Designing a minibinder for a Novosphingobium DUF6285 protein

The target is a DUF6285 domain-containing protein from an unclassified Novosphingobium, and the sequence may cover just one domain of it.

Target sequence: MTHDSLPAVPDILAAATRFLRDDLLPRLSAGDAFNVRVTVNALDLVGREIAQRAVAEAAEQRRLEAALGRSGLLGELRDDLCDLIAADADALGNPEVREILRETTLDRLAIDQPGYSGYRAARG

Starting binder, 79 residues: MSLRDLFFQILLRRALQMILLEYLDDPDRAPEFVRELFGDPEKRKEVFSGFFGDDEEAVERYFEENSDRFEEEFVEFLE

Predicted structure:
């Protein structure tokens, strides 16, 4: 049974930020407008986190499990990669390690600043 | 955490991710990125874009007010 008539959390957040950005912000004094603008941008970040974090973390976990040859909690897998990098001065020269770090960084930038030119170029 | 500290952490986090992305393509690009950020208003505009809208003066004022904090964090990050 679906409840498609109920707004999802991301839709509620998007509606609130749209009101603030499109309706309220143009009517505010310069000082208030600045604070509201940066607050709305922080809320947009929250919206991207909610939409993307679980998928990004699942992808990171899969990459780490393949590279380390074991399964585990994401935190444990991250600690193992950090230990591997700390123990081997040439670990960051390893293409497999670099690919893991690159893809994880790109997933993070999709949340933090998807408008960054370097991110867009890397994703094509 | 104050609102100003939250904004600093958001901007710091995005900058560190950009620095790491540059490093993974070419290790020499990471310190170059940091030098560009501190020396070129167009780089600051690009890195902080979207957060301050189109207000270039707000970007420069915010960076000037927080440059010592950014420098300290970037030095630790680059080791």
């Amino acid at each position: 049974m679906t409840h498609d008539s109920l707004p999802a959390v991301p839709d509620i957040l998007a509606a609130a930020t749209r009101f603030l950005r499109d309706d309220l912000l143009p009517r505010l004094s310069a000082g208030d407008a600045f604070n509201v603008r940066v607050t709305v941008n922080a809320l947009d970040l929250v919206g991207r986190e909610i939409a993307q974090r679980a998928v990004a973390e699942a992808a990171e976990q899969r990459r780490l499990e393949a590279a380390l040859g074991r399964s585990g909690l994401l935190g444990e897998l991250r600690d193992d990669l950090c230990d591997l990098i700390a123990a081997d001065a040439d670990a960051l020269g390893n293409p497999e390690v670099r690919e893991i770090l690159r893809e994880t960084t790109l997933d993070r930038l999709a949340i933090d600043q998807p408008g960054y030119s370097g991110y867009r170029a890397a994703r094509g | 955490m104050s609102l100003r500290d939250l904004f600093f952490q958001i901007l710091l986090r995005r900058a560190l991710q950009m620095i790491l992305l540059e490093y993974l393509d070419d290790p020499d690009r990471a310190p170059e990125f940091v030098r560009e950020l501190f020396g070129d208003p167009e780089k600051r505009k690009e890195v902080f874009s979207g957060f301050f809208g189109d207000d270039e003066e707000a970007v420069e004022r915010y960076f000037e007010e927080n440059s010592d904090r950014f420098e300290e964090e970037f030095v630790e990050f680059l080791e």

The site is mostly helical, drawing on the target stretches Phe34 to Glu49 and Leu92 to Tyr119, with Gln113 and Tyr116 in loops. Every structure and binding verdict here comes from computation, with nothing measured. Each mutant carries swaps in the binder and is compared with the baseline, the best design so far. The first baseline is the starting binder, which has no reliably modelled position on the target.

1. Q: Is L21Y + V47A favourable or unfavourable for predicted binding? A: Neither; it looks neutral. With an aromatic ring in helix 1 and a smaller side chain in helix 3, the binder still cannot be placed with confidence. The baseline stays.

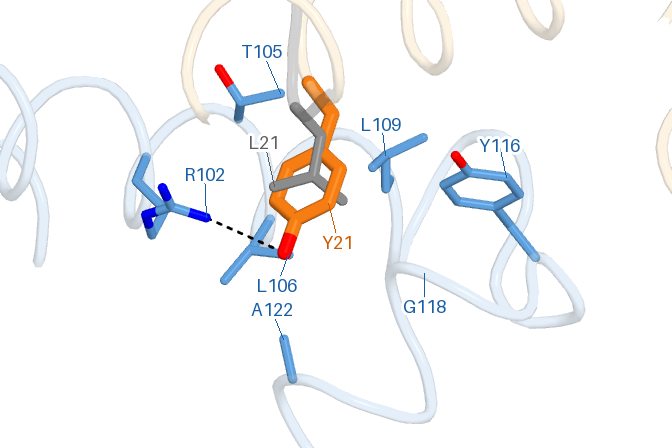
L21Y near target Leu106, Leu109 and Tyr116, with the old side chain gray, the new one orange and target residues blue. These views use one predicted model apiece and draw its polar contacts as dashes; the description keeps to bonds found in a majority of the models.

2. Q: True or false: R14I + L20Q is predicted to bind less tightly than the baseline. A: False; it is predicted to bind more tightly. A credible pose appears, with helix 1 resting Ile14 against target Asp112 and Gln113, while Gln20 hydrogen-bonds to target Thr105, as leucine's side chain cannot. Either swap could be responsible, and both carry forward.

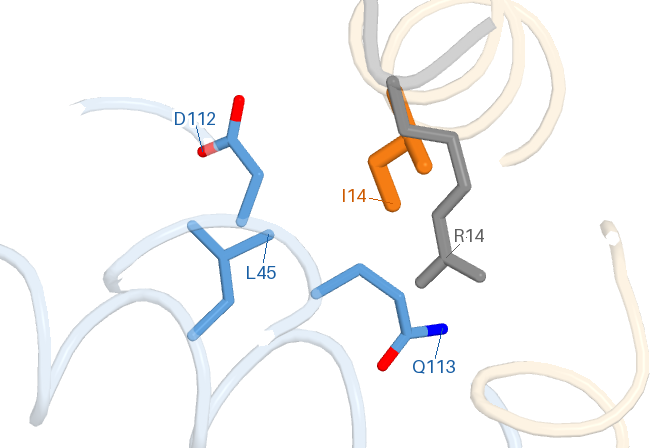
R14I with target Leu45, Asp112 and Gln113.

3. Q: Evaluate L3V + F33H: better binder, worse binder, or equivalent? A: Worse, as modelled. Val3 only grazes target Thr39, as Leu3 does. In helix 2, His33 loses the light touch of Phe33 on target Tyr116, and binder Met18 leaves target Gln113. These losses may outweigh new polar contacts, including a salt bridge from binder Arg13 to target Glu49. Both swaps are dropped.

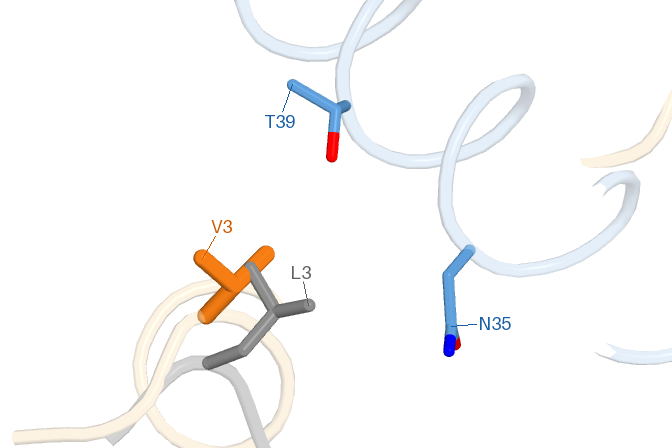
L3V with target Asn35 and Thr39.

4. Q: Claim: L21V + E46Q is a better binder than the baseline. Agree or disagree? A: Disagree; predicted binding is about equal. Leu21 touches target Leu106 and Leu109, while the shorter but still nonpolar Val21 touches target Thr105 and Leu106. In helix 3, Gln46 trades a hydrogen bond to target Ser117 for packing on target Tyr116. The exchanges seem to balance, and the baseline stands.

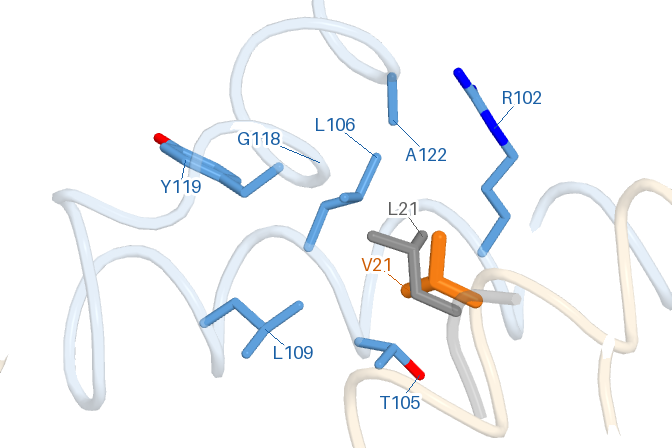
L21V with target Thr105, Leu106 and Leu109.

5. Q: Does F7W + Q17K favour or disfavour binding? A: Neither, in the prediction. Trp7 keeps the contact of Phe7 with target Val38, exchanging target Thr39 for Phe34 and Asn35. Lys17 lies against target Arg108 and Leu109 just as Gln17 does. Neither swap is kept.

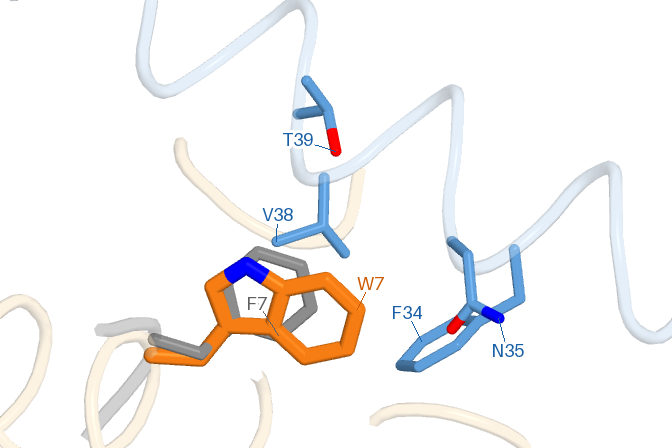
F7W with target Phe34, Asn35, Val38 and Thr39.

6. Q: True or false: R13Q + I14Y binds less tightly than the baseline. A: True, it is predicted to bind less tightly. Gln13 escapes the like charge of target Arg108 but forfeits the salt bridge from Arg13 to target Asp112. Tyr14 keeps the partners of Ile14, adding target Leu45 and a hydrogen bond to the target's Asp112 backbone. The lost charge pair or the ring's bulk may be the cost. The baseline holds.

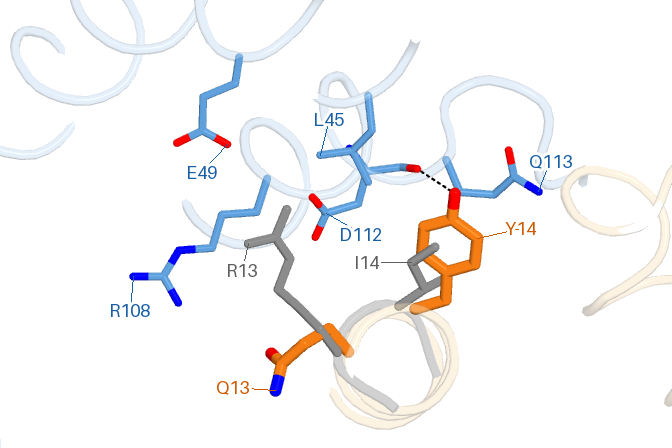
R13Q + I14Y with target Leu45, Glu49, Arg108, Asp112 and Gln113.

7. Q: Is M18H + L24Q a better, worse or equivalent binder? A: A worse one by prediction, and it can no longer be placed reliably. In the baseline, Met18 leans on target Gln113 and Tyr116, and Leu24 on target Leu101 and Arg102, with a backbone hydrogen bond to target Arg98. Making both more polar probably weakens the hydrophobic face of helix 1. The mutant is set aside.

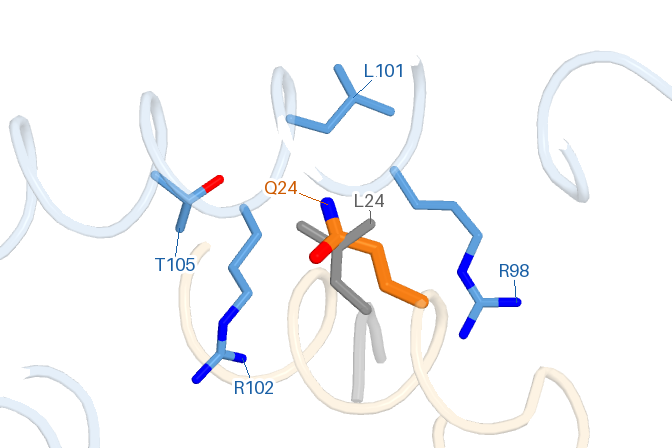
L24Q with target Arg98, Leu101, Arg102 and Thr105.

8. Q: Claim: I14T + F51L improves on the baseline. Agree or disagree? A: Agree, predicted binding is far better. Thr14 keeps the contacts with target Asp112 and Gln113, where a small polar group plausibly fits well. Leu51, in helix 3, meets target Val38, Asn41 and Ala42 like Phe51, retaining the backbone hydrogen bond to Asn41. The visible changes lie elsewhere: binder Phe33 settles on target Tyr116, binder Glu46 gains backbone-mediated hydrogen bonds with target Gln113 and Ser117, and binder Arg13 is no longer close to target Arg108. Less bulk may let the binder seat better. Both swaps enter the baseline.

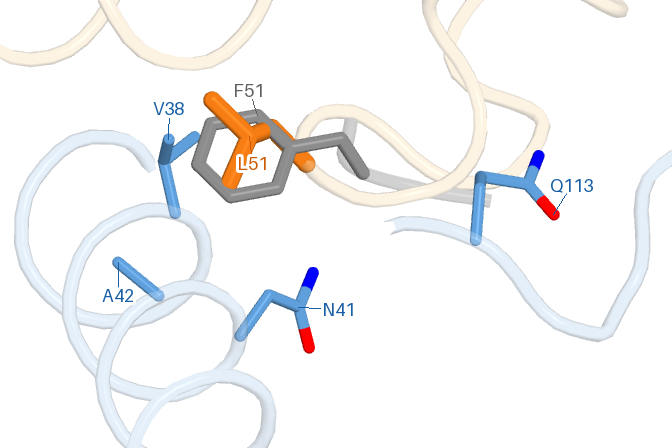
F51L with target Val38, Asn41, Ala42 and Gln113.

9. Q: Is Q17E + A58G favourable or unfavourable? A: Favourable for predicted binding. Glu17 keeps target Arg108 and Leu109 as partners and adds target Asp112, despite their shared negative charge. In helix 4, Gly58 retains only a trace of the contact between Ala58 and target Phe34. Attraction to target Arg108 is conceivable, but the contacts do not clearly explain the gain. Both swaps are kept.

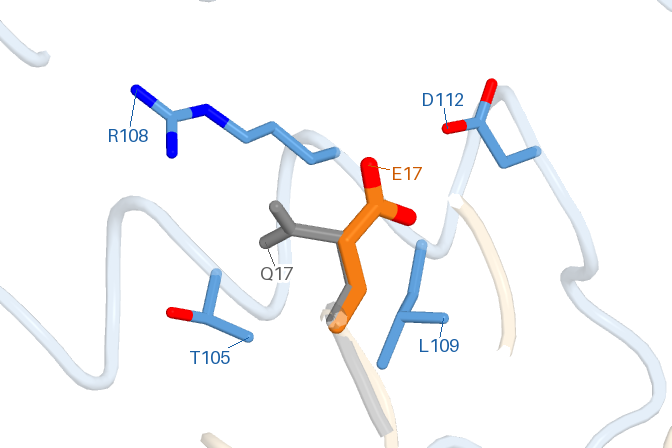
Q17E with target Thr105, Arg108, Leu109 and Asp112.

10. Q: True or false: A15V + A30G binds less tightly than the baseline. A: False; modelled binding is roughly equal. Neither position, in helices 1 and 2 respectively, has a lasting target contact before or after, which probably explains the indifference. The baseline is unchanged.

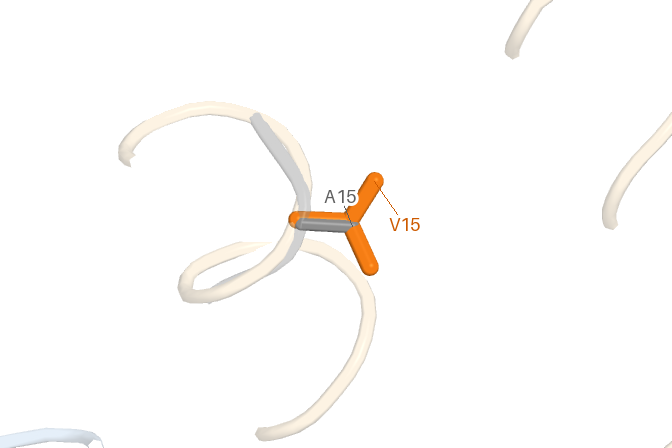
A15V, with no target residue near enough to draw.

11. Q: Evaluate S49A + L51F: better, worse, or equivalent? A: A worse binder in the model. Ala49, in helix 3, lacks the hydroxyl with which Ser49 hydrogen-bonds to target Gln113. Phe51 keeps the contacts of Leu51 and adds target Leu45, while binder Leu21 loses target Gly118. Together with mutant 8 this suggests leucine fits position 51 better, though neither comparison isolates it. The swaps are discarded.

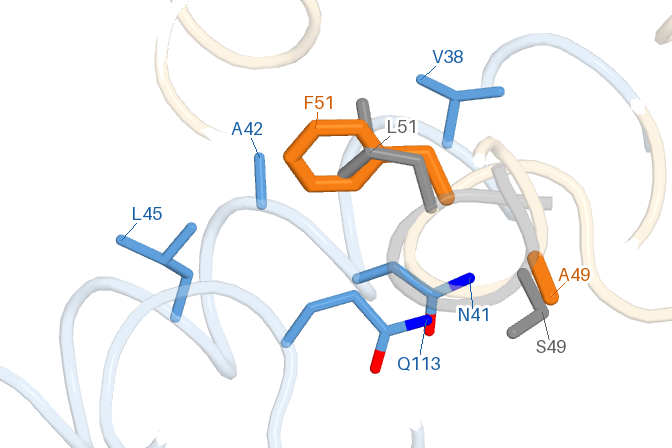
S49A + L51F with target Val38, Asn41, Ala42, Leu45 and Gln113.

12. Q: Claim: E17N + L21E binds better than the baseline. Agree or disagree? A: Disagree; it is predicted to bind far worse. Asn17 replaces the like-charge approach to target Asp112 with a hydrogen bond. However, where Leu21 contacts target Arg102, Leu106, Leu109 and Gly118, Glu21 keeps only Leu109, and binder Phe33 leaves target Tyr116. A charge in this largely nonpolar patch is the likelier cause. The baseline remains.

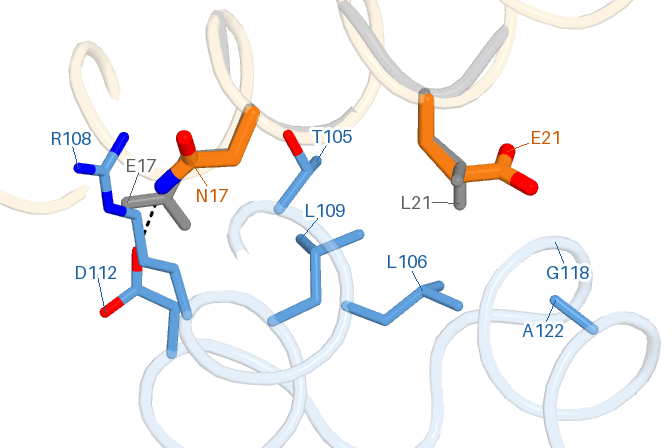
E17N + L21E with target Leu106, Arg108, Leu109, Asp112 and Gly118.

13. Q: Does D28E + F52L help or hinder predicted binding? A: Neither; it looks neutral. Position 28, in helix 2, stays off the target. In helix 3, Leu52 covers target Phe34 and Val38 as Phe52 does. Binder Ser49 and Asp55 lose their links to target Gln113 and Arg37, respectively, at no evident cost. Nothing carries forward.

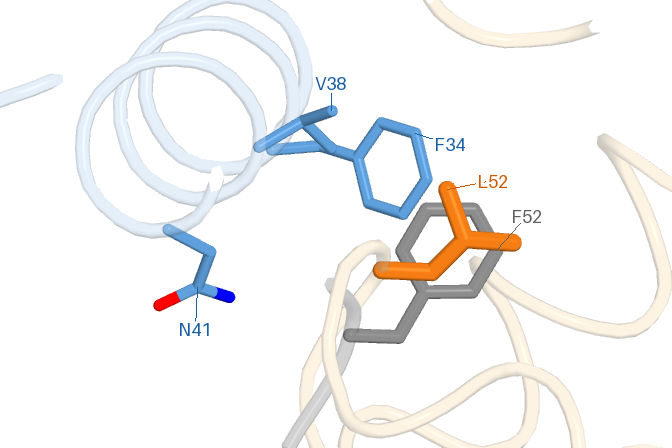
F52L with target Phe34, Val38 and Asn41.

14. Q: True or false: L21F + K43E binds less tightly than the baseline. A: True, its predicted binding is weaker. Phe21 keeps target Leu106 and Gly118 but exchanges target Arg102 and Leu109 for Tyr116 and Ala122. In helix 3, Glu43 loses the faint contact of Lys43 with target Tyr116. Binder Thr14 and Phe33 also lose target Asp112 and Tyr116, respectively, perhaps because the ring crowds the interface. Both swaps are dropped.

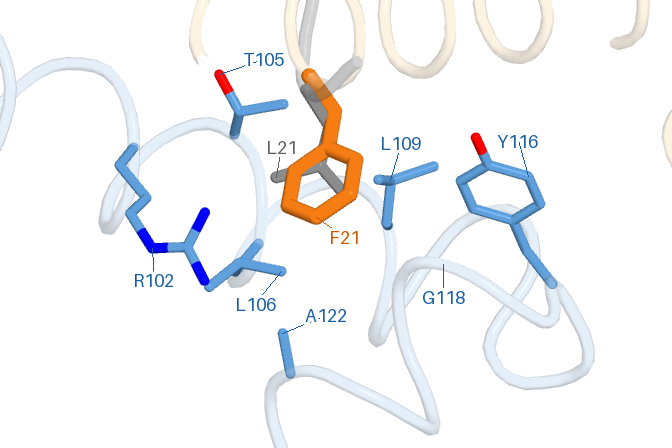
L21F with target Arg102, Leu106, Leu109, Tyr116, Gly118 and Ala122.

15. Q: Is L24I + F52K better, worse or equivalent? A: It is modelled as a far worse binder. Ile24 preserves the packing on target Leu101 and Arg102 and adds a backbone hydrogen bond to target Arg98, but Lys52 abandons target Phe34 and Val38. The pose shifts, and binder Gln20, Leu21 and Phe33 each lose a contact. Since leucine is tolerated at 52, the charged lysine is the main suspect. The baseline stays.

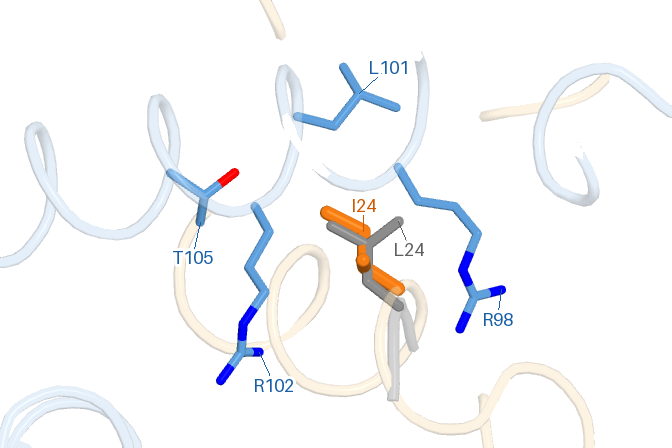
L24I with target Arg98, Leu101, Arg102 and Thr105.

16. Q: Claim: F52L + Y62F is a better binder than the baseline. Agree or disagree? A: Disagree; the prediction is about equal. Leu52 again holds target Phe34 and Val38, and position 62, in helix 4, stays off the target. Binder Leu21 loses target Gly118 and binder Glu46 its backbone-mediated hydrogen bonds, without a clear penalty. Neither swap is adopted.

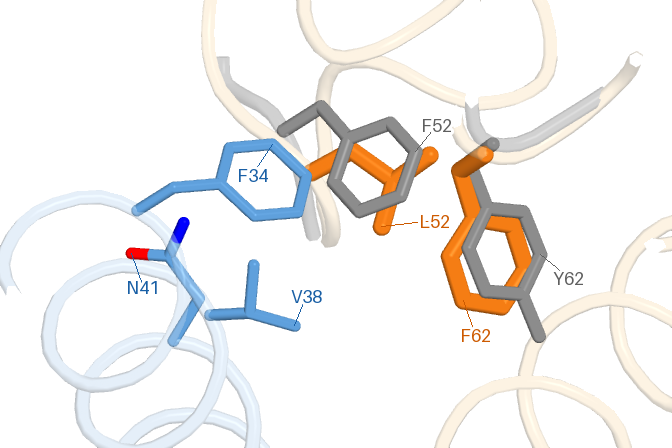
F52L + Y62F with target Phe34, Val38 and Asn41.

The best design is mutant 9, which differs from the start by R14T + Q17E + L20Q + F51L + A58G. It has a confidently modelled interface and far better predicted binding than the starting binder.

Final sequence: MSLRDLFFQILLRTALEMIQLEYLDDPDRAPEFVRELFGDPEKRKEVFSGLFGDDEEGVERYFEENSDRFEEEFVEFLE

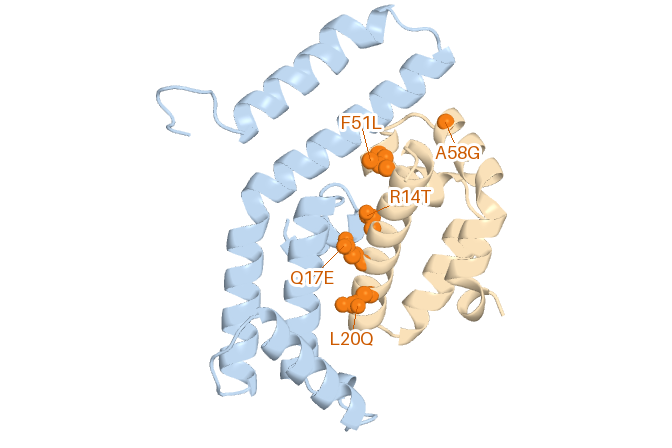
The final complex, with the target pale blue, the binder pale orange and side chains that differ from the start as orange spheres.

What does this target want? Because the swaps come in pairs, single-position preferences are inferences. On binder helix 1, the predictions favour a compact nonpolar side chain at 21 against target Leu106 and Leu109, with Leu24 on target Leu101 and Met18 on target Tyr116. On helix 3, they favour Leu51 and either Phe or Leu at 52, covering the patch around target Val38. Binder Phe7 joins that patch, and binder Phe33 rests on target Tyr116.

The favoured polar arrangement puts binder Arg13, Thr14 and Glu17 around target Asp112, binder Gln20 on target Thr105, and binder Glu46 and Ser49 at target Ser117 and Gln113. Binder Glu22 hydrogen-bonds to target Tyr116, and binder Asp25 forms a salt bridge with target Arg102, though neither is varied.

Above all, the predictions argue against charges at binder positions 21 and 52. More tentatively, they disfavour aromatic rings at 14, 21 and 51, and making 18 and 24 polar together.